# Design review: a minibinder for a Rubinisphaera DUF1569 domain-containing protein

Target sequence: MPTSPSASTPVDTTKVGNRREVHLETLDELSREVDRLANQPTRVLGNWTLGQIFEHLARGLEAAVDGLDYRPPLWMRLTGPTLKFVILKTSMRPGMKLPDQAAVHFRPGDATTTEEGRARLQAVIGRCQATEERPRHPIFGKWTATQANKFNLMHAELHLSFVIPENSEN

Starting binder, 74 residues: DFDDFDFDDIDFDDEDDEEYLEIFFELLDYALKNISIEELIEEFKKQGNKKYYKFKIYLLKKYLKIKAKRKKNQ

The two are predicted to dock like this:
């Protein structure tokens, strides 16, 4: 397992150039990729371990199916549907930031293991597949399961692009 | 849920609002590299009532003014 980054020298994820290309069209594809990565050696190019990445993604899907107890200022909520439109038409890139008070809801635990992160992520994938009902997003407002799944798959593509399988053949 | 919003209550000097504005303006800059300003304005029209459209146009104008200011200072 790759170790957590040193507290004194974090990686600037906007400057990582050797990420792999990840394409995920469905939650089933995400589920298979999660298990594939969990069952082999990997190294992570960013600041999180594989387990932390899985937990971070799980928190995103949990927010989509359960809702999120975060109330941004009203004017942010007024502009949120535009943010949704733009994000869904473009791509998610390293360095796109949430306000700090929103970001804390998605921060993984300091010691989350790969199996803990994998199990949590697989559980919430199943929940997202079991229902089309999605609460209002605190910033994006009303959205469909199709939109929420697309957003979360784009989020997963970004973070899993930092995870490099270490095949013993290479 | 937004029908009662009063635009006079917006305080852009608040630190949390300033951080959000910076993130939103960066997103506008990124969007306008990929879609036309006309396409963006049309999406603003689709998303809400007329008060929200006016607010989004106000923010877009503010973004363009700030962007022009930064070019002059370079």
């Amino acid at each position: 397992m790759p170790t957590s980054p040193s507290a004194s020298t974090p990686v600037d994820t906007t400057k990582v150039g050797n990420r792999r290309e990840v394409h995920l069209e469905t939650l089933d594809e995400l589920s298979r990729e999660v298990d594939r990565l969990a069952n082999q050696p990997t190294r992570v190019l960013g600041n999180w371990t594989l387990g932390q990445i899985f937990e971070h993604l799980a928190r995103g899907l949990e927010a989509a199916v359960d809702g999120l107890d975060y109330r941004p200022p009203l004017w942010m909520r007024l502009t949120g549907p535009t943010l949704k439109f733009v994000i869904l038409k473009t791509s998610m890139r390293p360095g796109m930031k949430l306000p700090d008070q929103a970001a804390v809801h998605f921060r993984p635990g300091d010691a989350t293991t790969t199996e803990e992160g994998r199990a949590r992520l697989q559980a919430v994938i199943g929940r997202c597949q079991a229902t089309e009902e999605r609460p209002r997003h605190p910033i994006f407002g009303k959205w469909t399961a199709t939109q929420a799944n697309k957003f979360n798959l784009m989020h997963a593509e970004l973070h899993l692009s930092f995870v490099i399988p270490e095949n013993s053949e290479n | 849920d937004f029908d009662d919003f009063d635009f006079d209550d917006i305080d852009f000097d608040d630190e949390d609002d300033e951080e959000y504005l910076e993130i939103f303006f960066e997103l506008l800059d990124y969007a306008l590299k990929n879609i036309s300003i006309e396409e963006l304005i049309e999406e603003f029209k689709k998303q809400g009532n007329k008060k929200y459209y006016k607010f989004k146009i106000y923010l877009l104008k503010k973004y363009l003014k700030i962007k022009a200011k930064r070019k002059k200072n370079q």

The site is a largely hydrophobic stretch of target helices and loops, running from L74, W75 and L78 through L83 and V86 to a more polar region around K89, R93 and D100. The starting binder lays helix 1 along it, supported by an N-terminal loop and helices 2 and 3. Throughout, residues numbered 70 or above are the target's, and the rest are the binder's. All structures and binding outcomes are computed estimates, and none has been measured.

1. Carrying F5Y, A31Y and Q47L, the binder is predicted to be weaker than the starting design. Beforehand, F5 lies against target L74 and L78, A31 meets V86, and loop residue Q47 hydrogen-bonds to T82 and the P81 backbone. The mutant cannot be placed reliably, so crowding at 31 and lost hydrogen bonds at 47 are only possible causes.

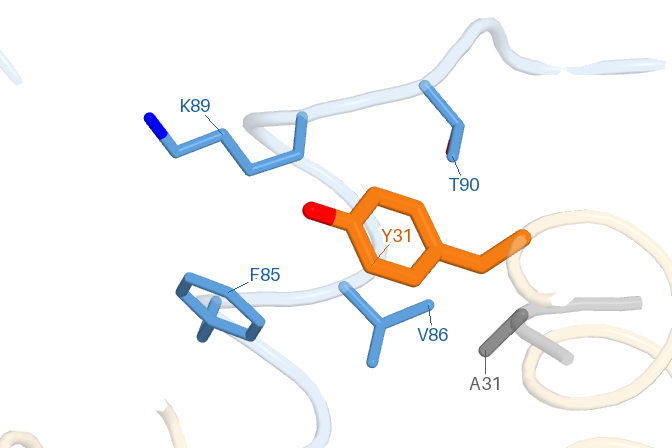
A31Y near target V86 and T90, with the old side chain gray, the new one orange and target residues blue. These views use one predicted model apiece and draw its polar contacts as dashes; only those that persist from model to model count as bonds in the text.

2. With F24Y and Y52Q in place, modelled binding improves, and this mutant becomes the running best. On helix 1, Y24 keeps the phenylalanine's contacts with target T79 and L83 and adds W75 and M76. On helix 3, Q52 largely lets go of L78. The wider packing at 24 may outweigh that loss, though neither change is tested alone.

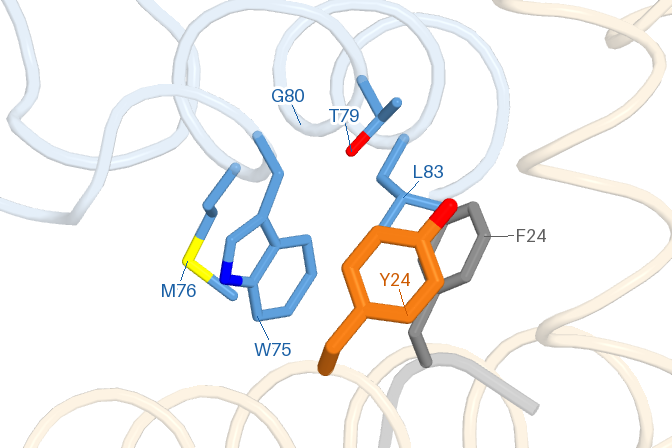
F24Y among target W75, M76, T79 and L83.

3. The changes Y20E, L28V and K33L reduce predicted affinity and are dropped. In the running best, Y20 rests against target Y70, P72, P73, W75 and M76, while L28 and K33 make little contact. No dependable pose emerges, but trading a well-packed ring for a carboxylate is the likeliest cost.

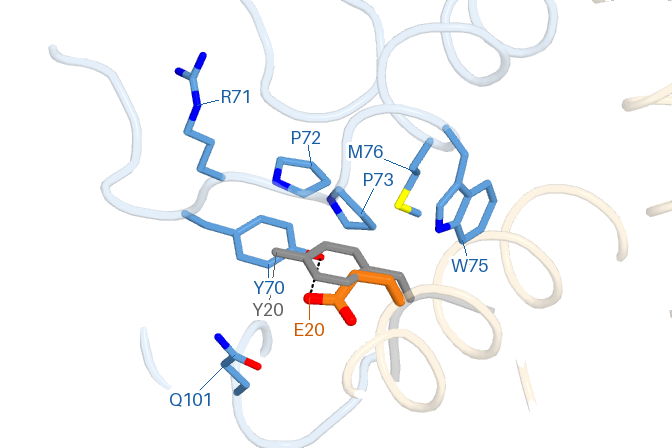
Y20E beside target Y70, P72, P73, W75 and M76.

4. Relative to the running best, the mutant with I35F and Q47L is expected to bind far worse. Both positions lie in loops, where I35 touches target V86 and Q47 touches T82 and F85. The new complex is too uncertain to interpret, although Q47L is now common to two losses.

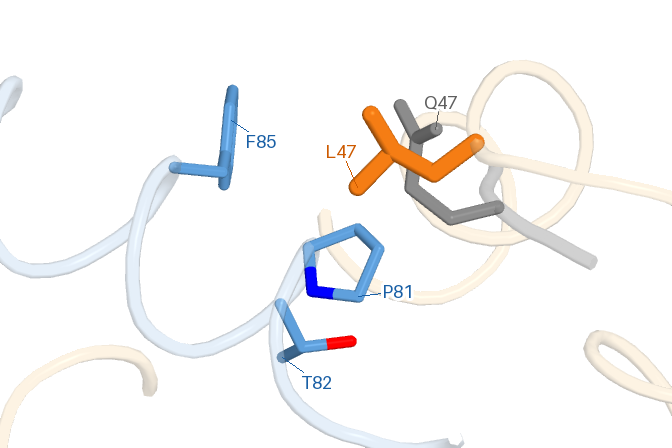
Q47L next to target P81, T82 and F85.

5. For F5Y, I10V and Y30M, the computed verdict is favorable, and all three carry forward. Y5 and V10 preserve the N-terminal loop's contacts around target W75. On helix 1, M30 gives up the tyrosine's hydrogen bonds to the S91 and M92 backbone but settles among I87, T90, S91, M92 and M96. A flexible, nonpolar side chain may suit this methionine-lined patch better.

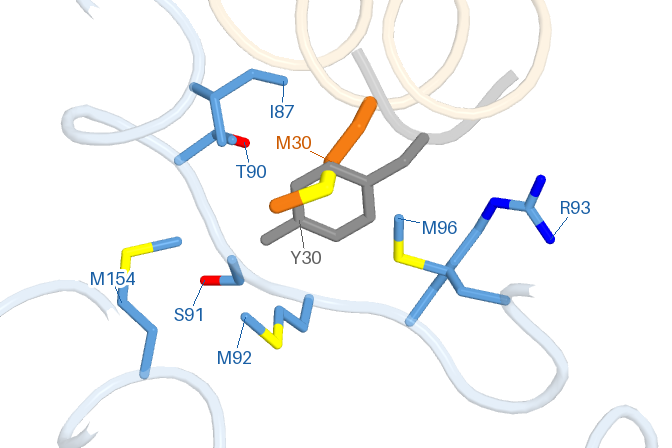
Y30M among target I87, T90, M92 and M96.

6. Carrying L28Y and Q47I, the binder is predicted to be much weaker than the running best. Y28 gains a firmer contact with target L83, and I47 adds P81. Elsewhere, binder D17 loses its hydrogen bond to W75, and E19 stops packing against P99 and D100. Those losses may matter, but they do not clearly explain so large a drop.

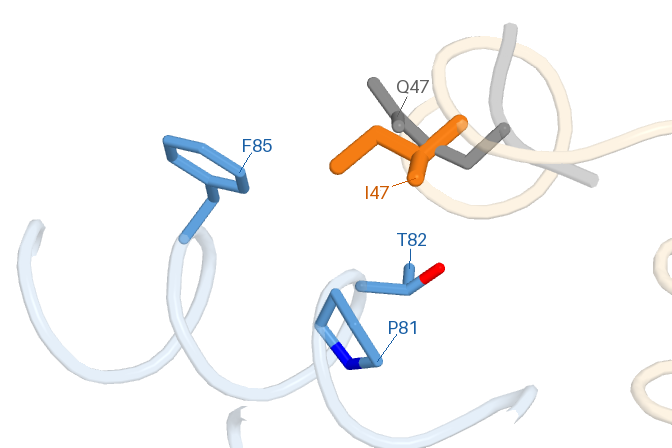
Q47I next to target P81, T82 and F85.

7. With F12Q, L27Y and N34D in place, modelled binding worsens. Loop residue 12 releases target W75, while D34 stays against T90. The larger Y27 reaches M96 and the K97 backbone, and the binder shifts, with Y5 and F7 also leaving W75. Uncovering that tryptophan plausibly costs more than the new contacts return.

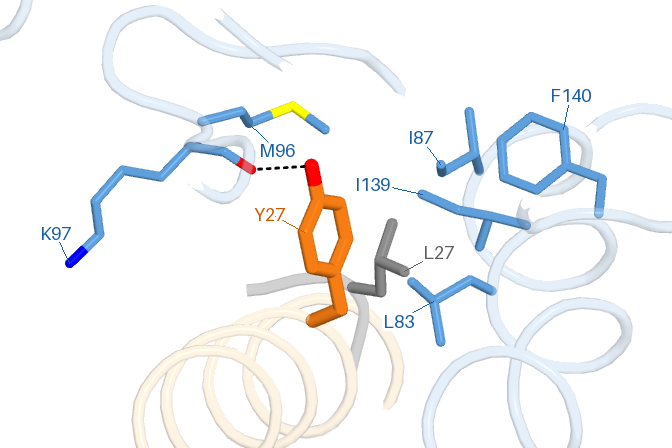
L27Y among target L83, I87, M96, K97 and F140.

8. The changes Y24F, Q47E and K56F sharply reduce predicted affinity. They remove the hydroxyl at 24, put a charge where Q47 meets target T82 and F85, and take away the helix 3 lysine that hydrogen-bonds to T82. Any of these could contribute, and there is no trustworthy pose to help separate them.

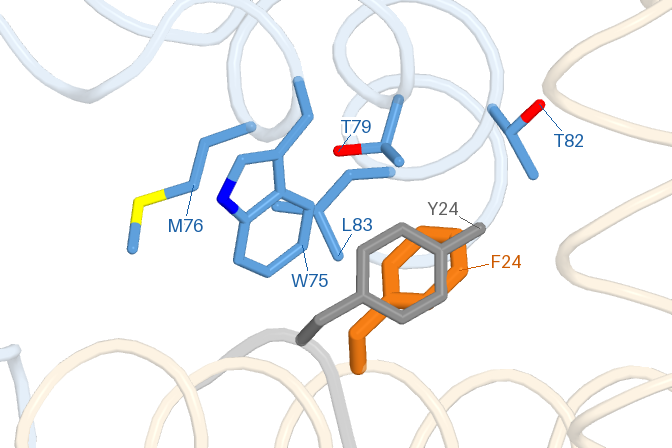
Y24F among target W75, M76, T79, T82 and L83.

9. Relative to the running best, the mutant with D17N, E19Q and N34F is expected to bind better, and it takes over. All three sit on helix 1. N17 retains the hydrogen bond to target W75, and F34 offers T90 a larger nonpolar surface. Q19 removes a negative charge beside D100 and hydrogen-bonds to its side chain as well as its backbone. Relief of that repulsion is a reasonable explanation, though it is not isolated.

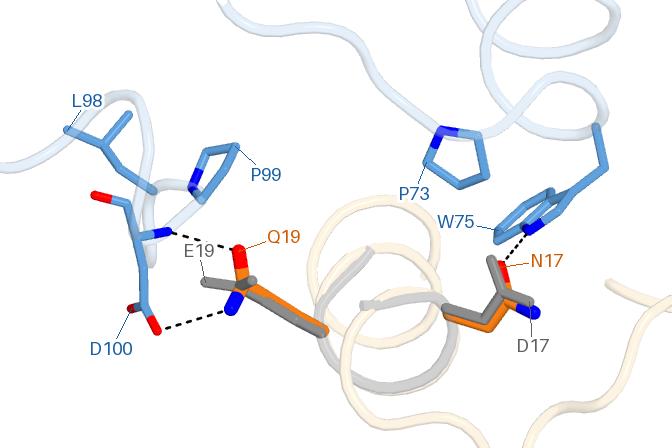
E19Q and D17N near target W75, P99 and D100.

10. For F2D and F25N, the computed verdict is neutral, and the running best stands. D2 abandons the phenylalanine's contacts with target L74 and L78, while helix 1 position 25 has no lasting contact in either form. F2 may be dispensable because Y5 covers the same leucines.

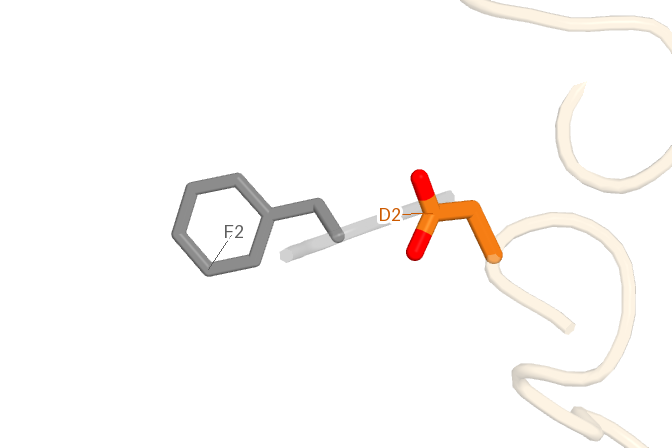
F2D, with the old binder laid onto the new pose and no target residue close enough to draw.

11. Carrying Y5L and A31G, the binder is predicted to be much weaker than the running best. L5 holds target L74 and W75 but misses L78, and G31 only grazes V86. Binder F7 also leaves W75, and M30 leaves I87. Thinner packing probably contributes, and glycine may also destabilize helix 1.

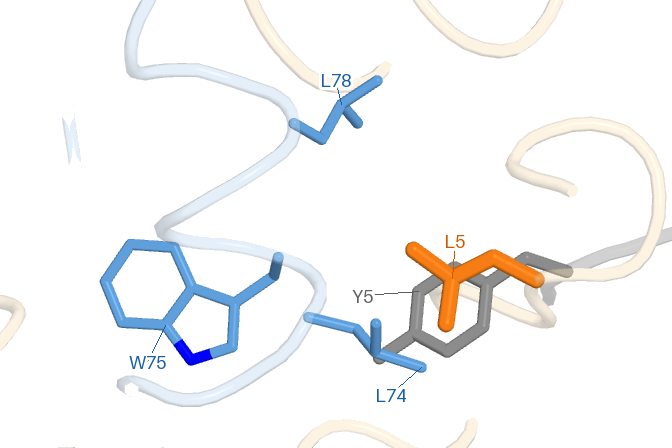
Y5L beside target L74, W75 and L78.

12. With A31L and Q52K in place, modelled binding falls steeply. L31 still meets target V86, K52 gains contact with L78, and binder F44 loses L83. These modest differences do not account for the result. Leucine may be too bulky at 31, or a charge may sit poorly beside L78.

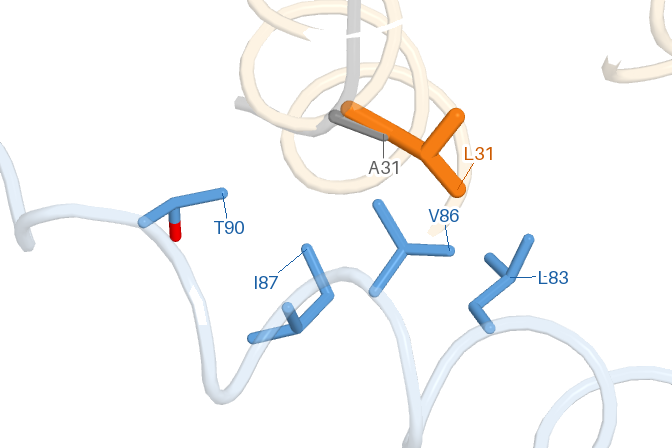
A31L near target L83, V86, I87 and T90.

13. The changes Y24H and E43N compromise predicted affinity. H24 keeps target W75 and M76 but no longer reaches T79 or L83. N43, on helix 2, settles against F85, and binder K56 loses its hydrogen bond to T82. The smaller, more polar histidine appears to fill this hydrophobic space less well than tyrosine.

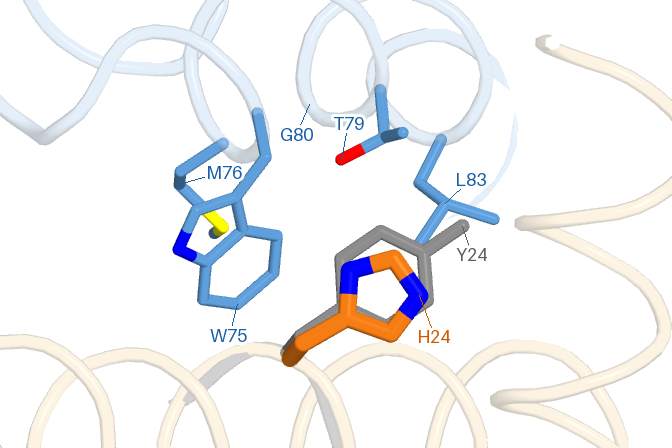
Y24H among target W75, M76, T79 and L83.

14. Relative to the running best, the mutant with L27V and K33D is expected to bind better, and both changes are kept. V27 maintains contact with target L83 and I87 despite its smaller size. Farther along helix 1, D33 turns a like-charge encounter with R93 into a salt bridge. That charge reversal is the more evident source of the gain, though valine may share in it.

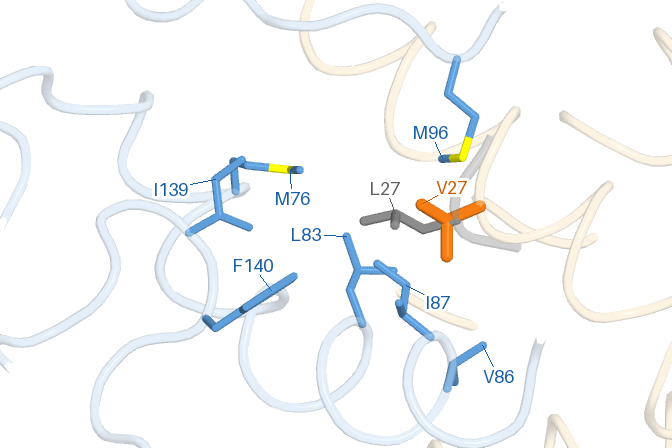
L27V among target L83, V86, I87 and M96.

15. For E26T and I35M, the computed verdict is unfavorable. On helix 1, T26 still touches target M96 but forfeits the glutamate's salt bridge to R93. M35 finds F85, while binder L40 and E43 slip away from V86. The missing salt bridge is a plausible cost, as is the repacking.

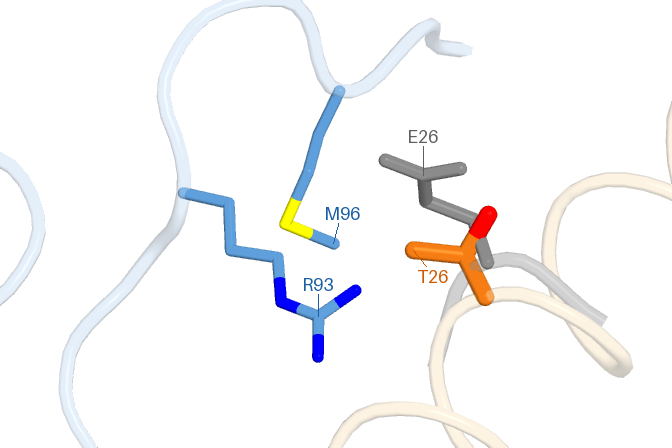
E26T beside target R93 and M96.

16. Carrying E22D and I35M, the binder is predicted to be weaker than the running best. D22, on helix 1, keeps its charge but loses the salt bridge to target K97, presumably for lack of reach. M35 again meets F85, with the same losses at V86. Because this mutant and the previous one share I35M, neither proves that its broken salt bridge is responsible.

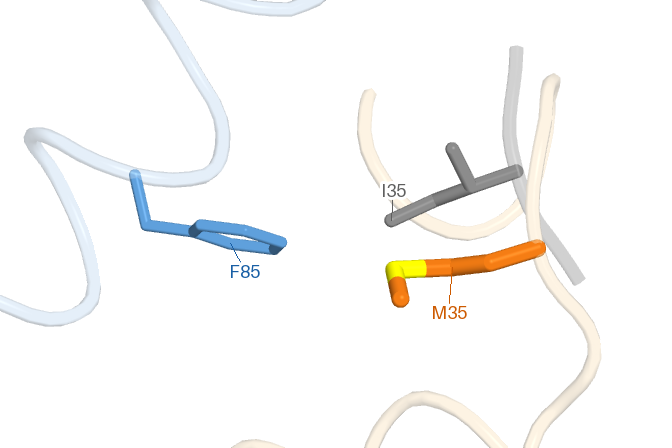
I35M beside target F85.

The best design overall is mutant 14, which is predicted to bind far better than the start and has a confidently modelled interface. It carries F5Y, I10V, D17N, E19Q, F24Y, L27V, Y30M, K33D, N34F and Y52Q.

Final sequence: DFDDYDFDDVDFDDEDNEQYLEIYFEVLDMALDFISIEELIEEFKKQGNKKQYKFKIYLLKKYLKIKAKRKKNQ

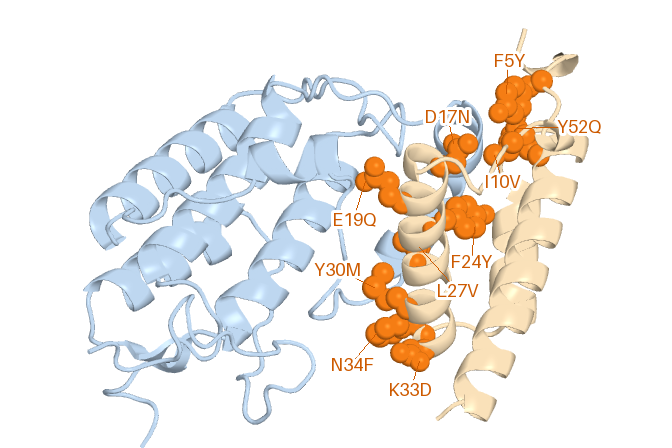
The whole final complex, with the target pale blue, the binder pale orange and side chains that differ from the start as orange spheres.

Every mutant combines changes, so preferences at single positions remain inferences. The predictions favor an aromatic and nonpolar enclosure for target W75, built from binder Y5, F7, V10, F12, Y20, L21, Y24, F55 and L59, with a hydrogen bond from N17. Along helix 1, they favor tyrosine at 24, a compact aliphatic residue at 27 against L83 and I87, methionine at 30 near M96, and phenylalanine at 34 over T90. At the polar end, they prefer a neutral amide at 19 beside D100, glutamate at 22 for K97, and acids at 26, 29 and 33 around R93. On helix 3, K56 supplies a hydrogen bond to T82.

The predictions argue against placing like charges near target R93 or D100, and against removing the rings around W75. They also favor leaving binder A31, I35 and Q47 alone, since every mutant that alters one of them fares worse, even when the new side chain adds hydrophobic contact.